# Fitting a nanobody to an ArsR family regulator

The surface this nanobody covers on its target, an ArsR family transcriptional regulator, takes in a helix, the neighbouring strands and a second helix near the C-terminus. It mixes aromatic and aliphatic side chains with charged ones.

The target sequence: MESDRTLSALGNDYNPDILRAADEPHSAQEFSEMLDIPIATCYRRIEELTSAGLLELHDRVLSDEHRRTNVYRREVDEILIRFDGQECNIQITERPEVKNKLDDVWRQIARD

The starting nanobody: QVQLVEYGGGSVQAGGYLRLSCVASGSIFGIILTGWYRQAPGKERELVASIAISGRTNYADSVKGRFTISRDNAKNTVYLQMNSLKPEDTAVYYCAALPIGPDADPYWGQGTQVTVSS

Predicted structure:
Amino acid sequence: MESDRTLSALGNDYNPDILRAADEPHSAQEFSEMLDIPIATCYRRIEELTSAGLLELHDRVLSDEHRRTNVYRREVDEILIRFDGQECNIQITERPEVKNKLDDVWRQIARD
Amino acid sequence: QVQLVEYGGGSVQAGGYLRLSCVASGSIFGIILTGWYRQAPGKERELVASIAISGRTNYADSVKGRFTISRDNAKNTVYLQMNSLKPEDTAVYYCAALPIGPDADPYWGQGTQVTVSS
């Protein structure tokens, strides 16, 4: 189940490119522009990657239009895929520098 | 457009338990973070617990070890199990959900009252 989600995410077009670009936090619009990916596709891919735990909401920043925009960062350094017969086991090594900005995001949301 | 409705509030004695439910309906695609907030009279709204689309959870220090957030995707429902309740937990509890975008304004429920008496 977790393994299936991870494999599926890695197998979709654009997701490896998004993961590489997400070394630094970026918005969906920024990924779209940087990678020449349709914006609607970027939202779907970001949802897939965040659901799989490979990408994480990092912060909410002000856009040029004075609205809060989500920025996402890659959460993993290493993905080990091991096949054992018909089974597939996935081990994920998270990035060692994990600053938890979710508290800041939720505090911001509470204040609107 | 997403509607959030909270259930499960009520009055309990200190040391008791309650389970809150937040049911989401409508265009529920792209919810990446769901949380429970609370607001006591005369106080600011504060985060209680959150759960990300990945399943990662976070808790306020004041509830850690007593409250548990969980999710049932089949029912589009997020739960808050509240154990060892204290009078200080008395508040209106709100569910909030953060969409992926492009308009990343949170959705809020109407709130459910939790009252813990001594």

Residues are numbered sequentially along each chain, without an antibody numbering scheme. All structures and binding effects here come from computation, not experiment. Each variant is built on the working design, the best so far, and its substitutions are kept only if it takes over that role.

## CDR3, CDR2 and the target's first helical patch

In CDR3, Ile100 packs on target Tyr43, Ile46 and Glu47, while its backbone hydrogen-bonds to target Asn70 and Tyr72. Pro106 rests on target Ile109. Do I100Y and P106F raise predicted binding, lower it or leave it unchanged? They lower it sharply, and no reliable bound structure emerges. Either aromatic ring may be too bulky for its site.

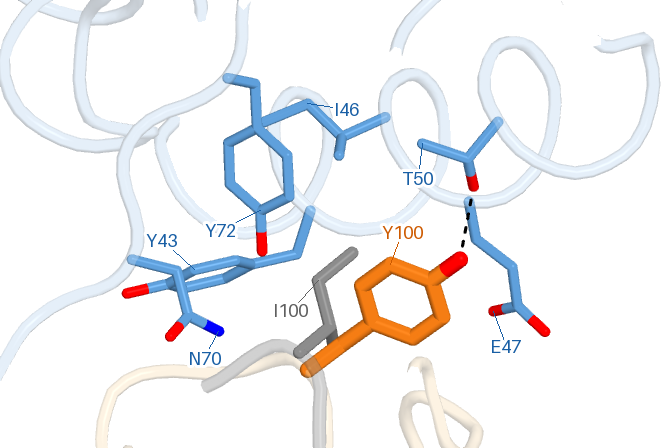
I100Y near target Tyr43, Ile46 and Glu47, with the old side chain gray, the new one orange and target residues blue. These views use one predicted model apiece and draw its polar contacts as dashes; the text goes by what most predictions agree on, which may be fewer bonds.

In CDR2, Ile53 lies against target Thr50 and Ser51, which Ser54 only grazes. How does I53V with S54Y stack up against the working design? It is predicted to fall behind. Val53 keeps Thr50 but loses Ser51, and Tyr54's new packing on target Gly53 apparently cannot compensate.

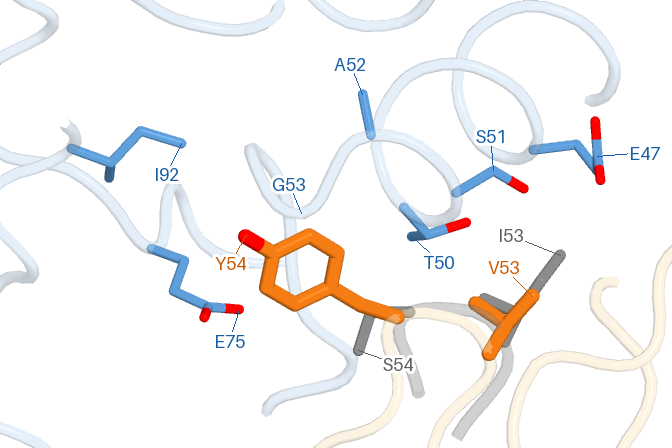
I53V and S54Y beside target Thr50, Ser51 and Gly53.

Next to the well-packed Ile100, Gly101 brushes target Tyr43. What would you anticipate from I100L with G101K? A steep decline in predicted binding. Leu100 still packs and Lys101 reaches Tyr43, but position 100 loses its backbone hydrogen bonds, suggesting a shifted loop.

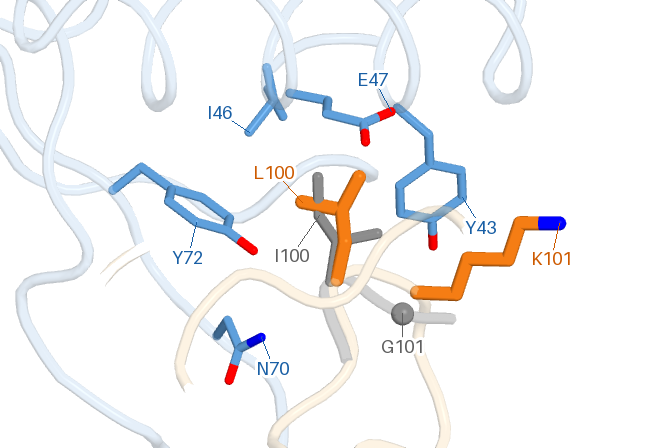
I100L and G101K near target Tyr43, Ile46, Glu47 and Tyr72.

CDR1's Thr34 skims target Trp106. Is predicted binding increased, decreased or unchanged by T34I with I100T, at the site against target Tyr43? Greatly decreased. Ile34 finds no stable contact and Thr100 hardly reaches the target, probably because it is too short and polar to replace isoleucine.

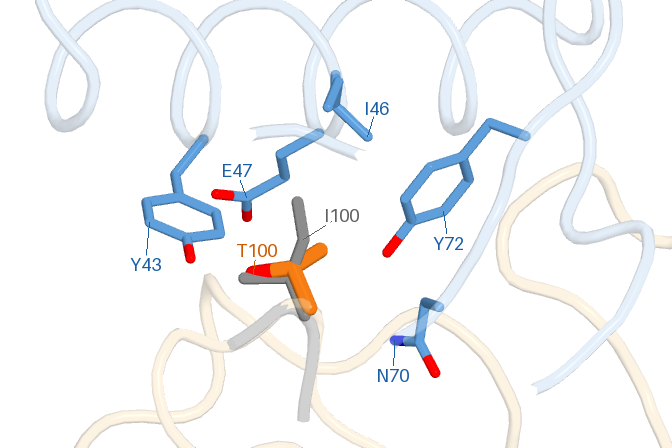
I100T near target Tyr43, Ile46, Asn70 and Tyr72.

## The C-terminal helix and the strands

The binder's Gly35 sits just within reach of target Trp106, and its Asn58 hydrogen-bonds to target Asp103. How does G35R with N58Y compare? It is predicted to trail far behind, with no dependable docking arrangement. Arginine may crowd the space beside the tryptophan, although N58Y could also be responsible.

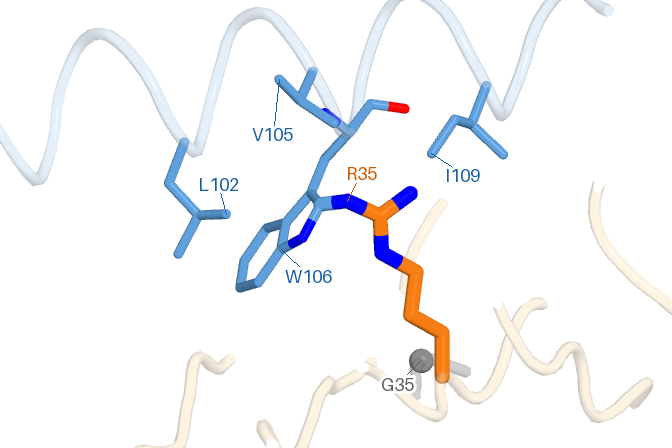
G35R near target Leu102, Val105, Trp106 and Ile109.

CDR3's Leu98 packs on target Arg60 and Ile109. What should L98G do? Predicted binding drops steeply, and the complex cannot be modelled with confidence. Glycine likely leaves a gap between strand and helix while loosening the loop.

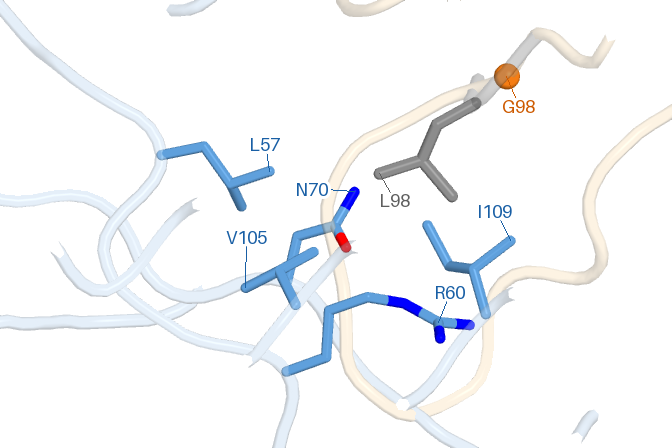
L98G overlaid on the working design's pose, near target Arg60 and Ile109.

The backbone of the binder's Ala104 hydrogen-bonds to target Arg60. Does A104S strengthen, weaken or preserve predicted binding? It strengthens it, and joins the working design. Ser104 keeps that bond and adds one to the backbone of target Arg68, so a small hydroxyl seems well suited to this polar strand edge.

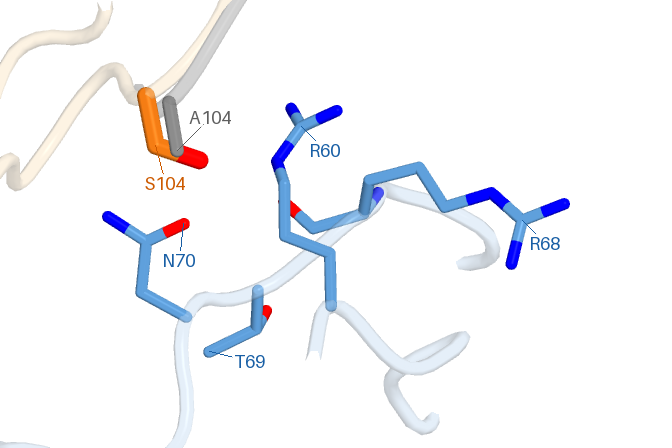
A104S among target Arg60, Arg68, Thr69 and Asn70.

Where does a variant stand if L98I changes the leucine on target Arg60 and Ile109, and S104A removes that hydroxyl? Roughly level in the prediction, so the working design stays. Ile98 trades Arg60 for target Leu57, and the binder's Pro106 picks up Arg60. This repacking may offset the lost bond to Arg68.

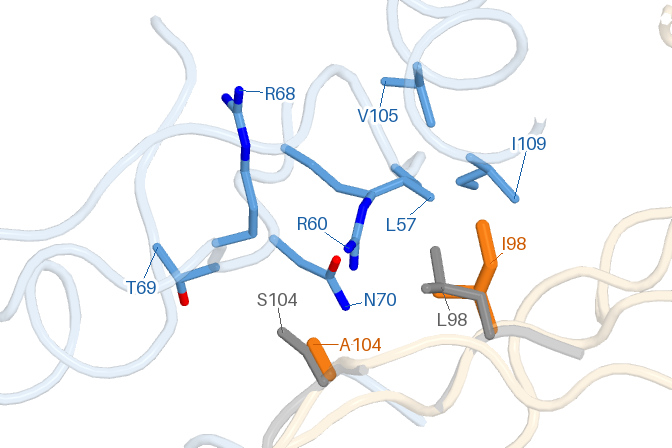
L98I and S104A near target Leu57, Arg60, Arg68 and Ile109.

## CDR1 and the tip of CDR3

The binder's Ile32 packs on target Leu57 and Tyr72, and Pro99's backbone bonds to target Asn70. What would you expect from I32L with P99V? A predicted improvement, and both are carried forward. Leu32 packs on target Thr50 and Tyr72, Val99 only grazes Asn70, and the binder's Phe29 settles onto target Ala40, Tyr43 and Arg44. The new packing may outweigh the backbone hydrogen bonds lost here and at Gly30 and Ile100 of the binder.

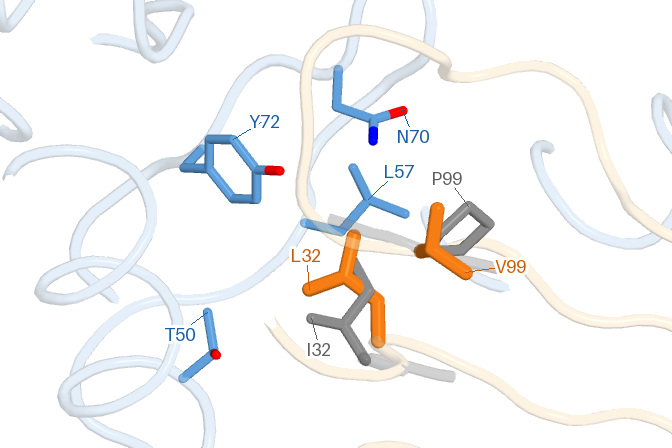
I32L and P99V near target Thr50, Leu57, Asn70 and Tyr72.

Gly101 still has only a glancing contact with target Tyr43. Is predicted binding higher, lower or the same with G101V? Lower. Val101 packs on Tyr43, but the binder's Pro102 loses that ring and Ser104 loses its bond to target Arg68. The turn may depend on glycine's backbone freedom.

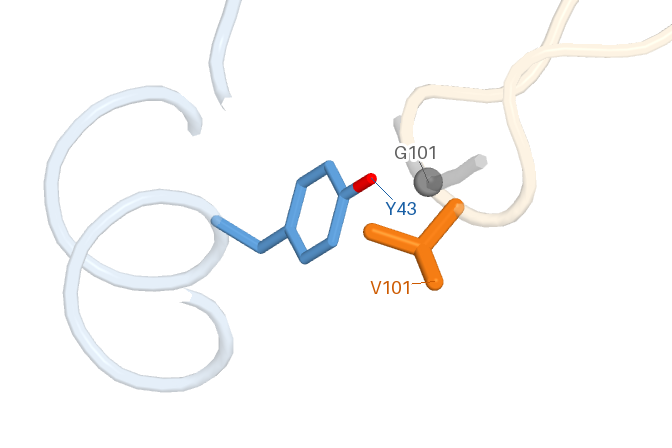
G101V beside target Tyr43.

How does the binder fare with T34V, at the fringe of target Trp106, and P102R, replacing the proline on target Tyr43? It falls far behind in the prediction. Val34 makes no lasting contact. Arg102 gains a backbone hydrogen bond to Tyr43 but sits near target Arg67, where like charges probably repel.

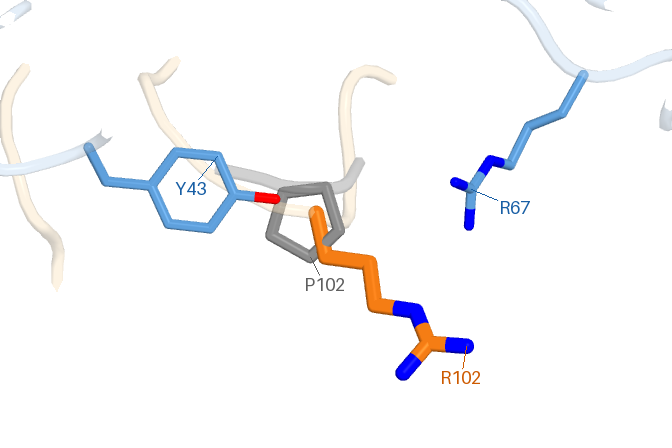
P102R near target Tyr43 and Arg67.

Leu32 rests on target Thr50 and Tyr72, while the binder's Asp103, which began in a salt bridge with target Arg67, now scarcely touches it. What might L32F with D103Q bring? A large predicted decline. Phe32 leaves Tyr72 for target Glu56 and Leu57, and Gln103 has no steady partner. The ring may be displacing CDR1, whose Phe29 and Leu33 also lose contacts.

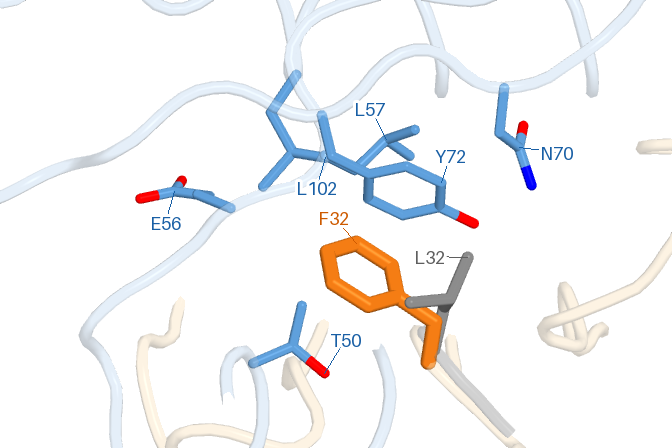
L32F near target Thr50, Glu56, Leu57 and Tyr72.

Phe29 covers target Ala40, Tyr43 and Arg44. Does predicted binding rise, fall or hold with F29Y plus D103H, at the loose contact with target Arg67? It rises, and both enter the working design. Tyr29 retains Tyr43 and Arg44, and His103 packs on Arg67. The binder's Asp105 gains a salt bridge to Arg67 and Pro102's backbone bonds to target Thr69, so a better-seated CDR3 is a plausible reason.

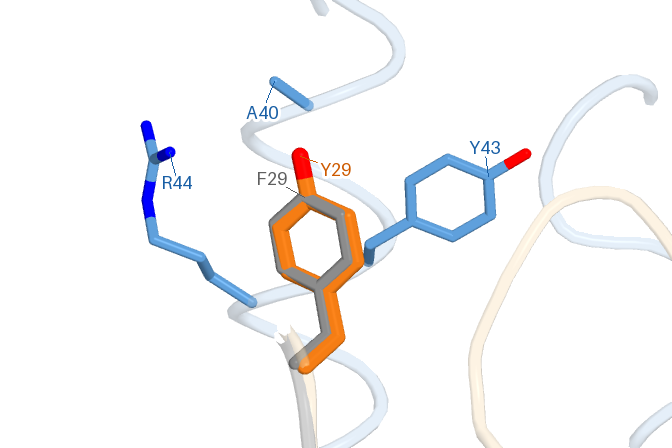
F29Y near target Ala40, Tyr43 and Arg44.

The binder's Leu33 packs on target Trp106, and Gly101 skirts target Tyr43. How does L33Y with G101T measure up? It is predicted to be much weaker. Tyr33 adds a hydrogen bond to target Glu56, yet Thr101 gains nothing and Tyr29 comes off Tyr43 and Arg44. Losing the glycine may again distort the turn.

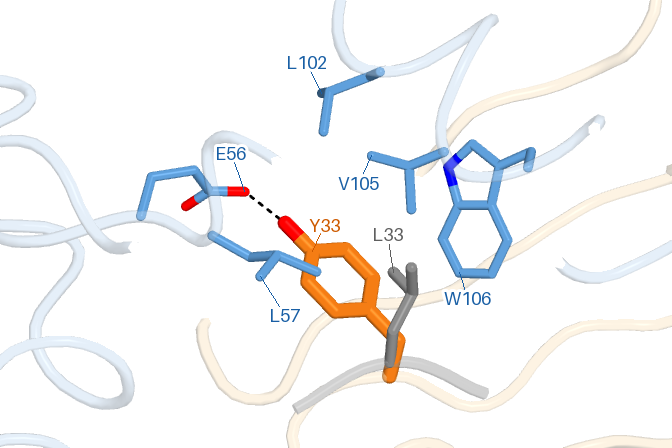
L33Y near target Glu56, Leu57 and Trp106.

Pro102 now both packs on target Tyr43 and bonds to target Thr69. What would you anticipate from P102H? A severe predicted decline, with no trustworthy placement on the target. Proline's rigid ring probably holds the loop in shape, which neither histidine nor arginine would do.

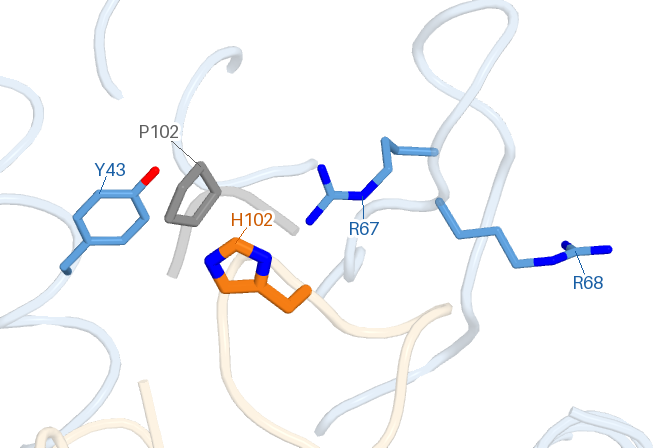
P102H overlaid on the working design's pose, near target Tyr43, Arg67 and Arg68.

## CDR2 and the flanks of CDR3

Ser54 lightly touches target Thr50, Ser51 and Gly53, while Leu98 spans target Arg60 and Ile109. Is predicted binding increased, decreased or unchanged by S54D with L98F? Decreased. Phe98 adds packing on target Val105, but Asp54 lands near target Glu75, and the binder's Arg56 loses its salt bridge to target Glu94. Negative charge seems poorly suited to this acidic rim.

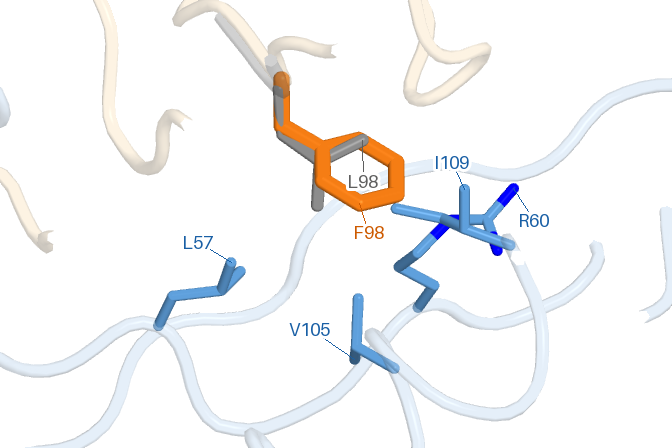
L98F near target Arg60, Val105 and Ile109.

How does S54L, at that same lightly engaged serine, compare when paired with H103R, replacing the histidine on target Arg67? It comes out behind in the prediction. Leu54 packs on target Ser51, but the binder's Ile53 loses that contact. Arg103 holds no stable contact, perhaps because Arg67 repels it.

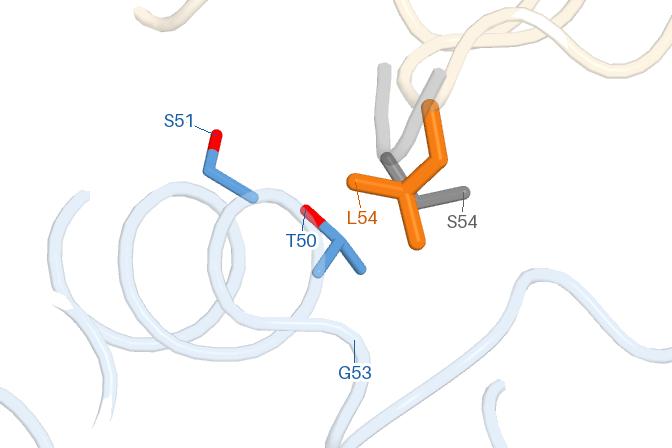
S54L beside target Thr50, Ser51 and Gly53.

Ile100 remains against target Tyr43, Ile46 and Glu47, and Asp105 pairs with target Arg67. What do you expect of I100A with D105F? Predicted binding declines steeply. Both new side chains only graze the target, and giving up hydrophobic packing and a salt bridge together likely explains the drop.

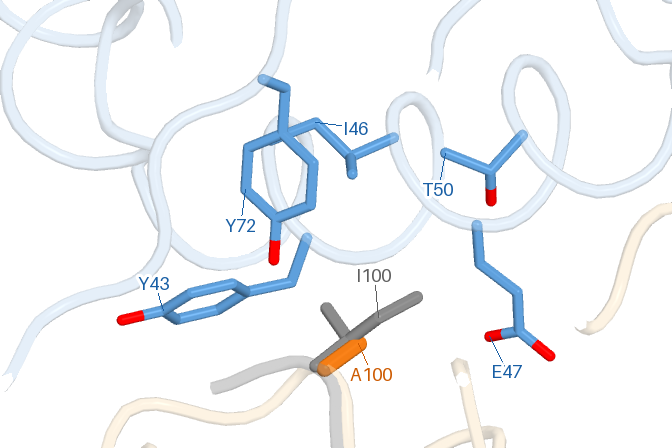
I100A near target Tyr43, Ile46, Glu47 and Tyr72.

Gly35 borders target Trp106, and Ile53 lies on target Thr50 and Ser51. Do G35Q and I53V raise, lower or maintain predicted binding? They lower it. Val53 keeps both contacts and Gln35 packs on Trp106, but the framework's Tyr37 no longer does. Glutamine may be displacing a more useful partner.

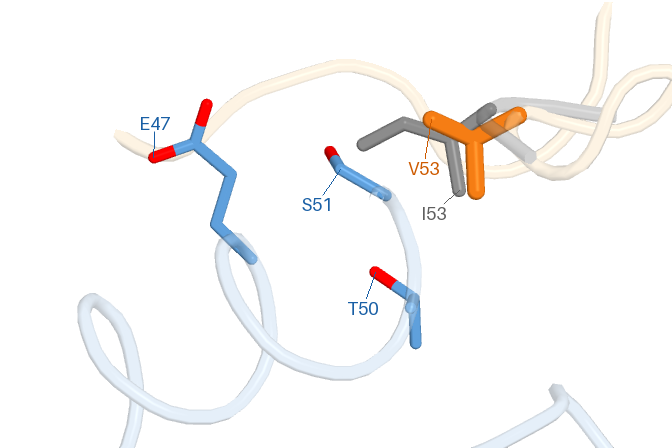
I53V near target Glu47, Thr50 and Ser51.

## The whole interface

The best design carries F29Y, I32L, P99V, D103H and A104S. It is predicted to bind far better than the starting nanobody, with a confidently modelled interface.

Its sequence: QVQLVEYGGGSVQAGGYLRLSCVASGSIYGILLTGWYRQAPGKERELVASIAISGRTNYADSVKGRFTISRDNAKNTVYLQMNSLKPEDTAVYYCAALVIGPHSDPYWGQGTQVTVSS

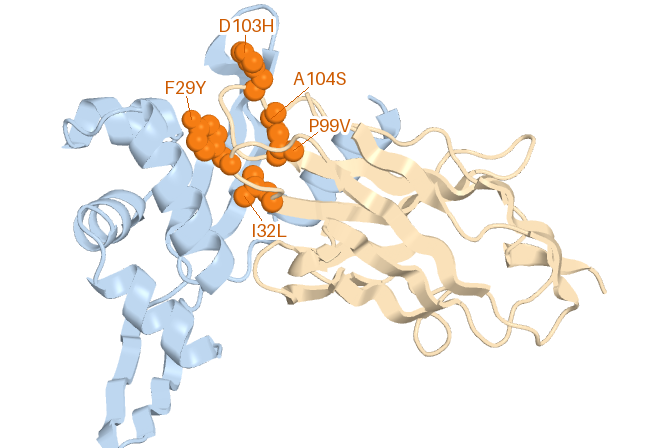
The final complex, with the target pale blue, the binder pale orange and side chains that differ from the start as orange spheres.

The predictions favor nonpolar cover for both helical patches. Target Trp106 and Ile109 are held by the binder's Leu33, Tyr37, Leu47, Ser50, Leu98, Pro106 and Trp108, with leucine or possibly isoleucine suiting position 98. Along the helix bearing target Tyr43 and Thr50, they favor an aromatic ring at binder position 29, leucine at 32 and isoleucine at 53 and 100. Every replacement of Ile100 scores much worse, though each comes with a second substitution.

At the polar strands, the predictions favor the binder's Ser104 for hydrogen bonding, His103 and Asp105 against target Arg67, and Arg56 facing the target's glutamates. They argue against positive charge near target Arg67, negative charge near target Glu75, and larger side chains at binder positions 35 and 54, although these lessons also come from paired substitutions. Single substitutions give the clearest warnings: avoid stripping the side chain from the binder's Leu98, and leave its Gly101 and Pro102 in place to shape the CDR3 turn.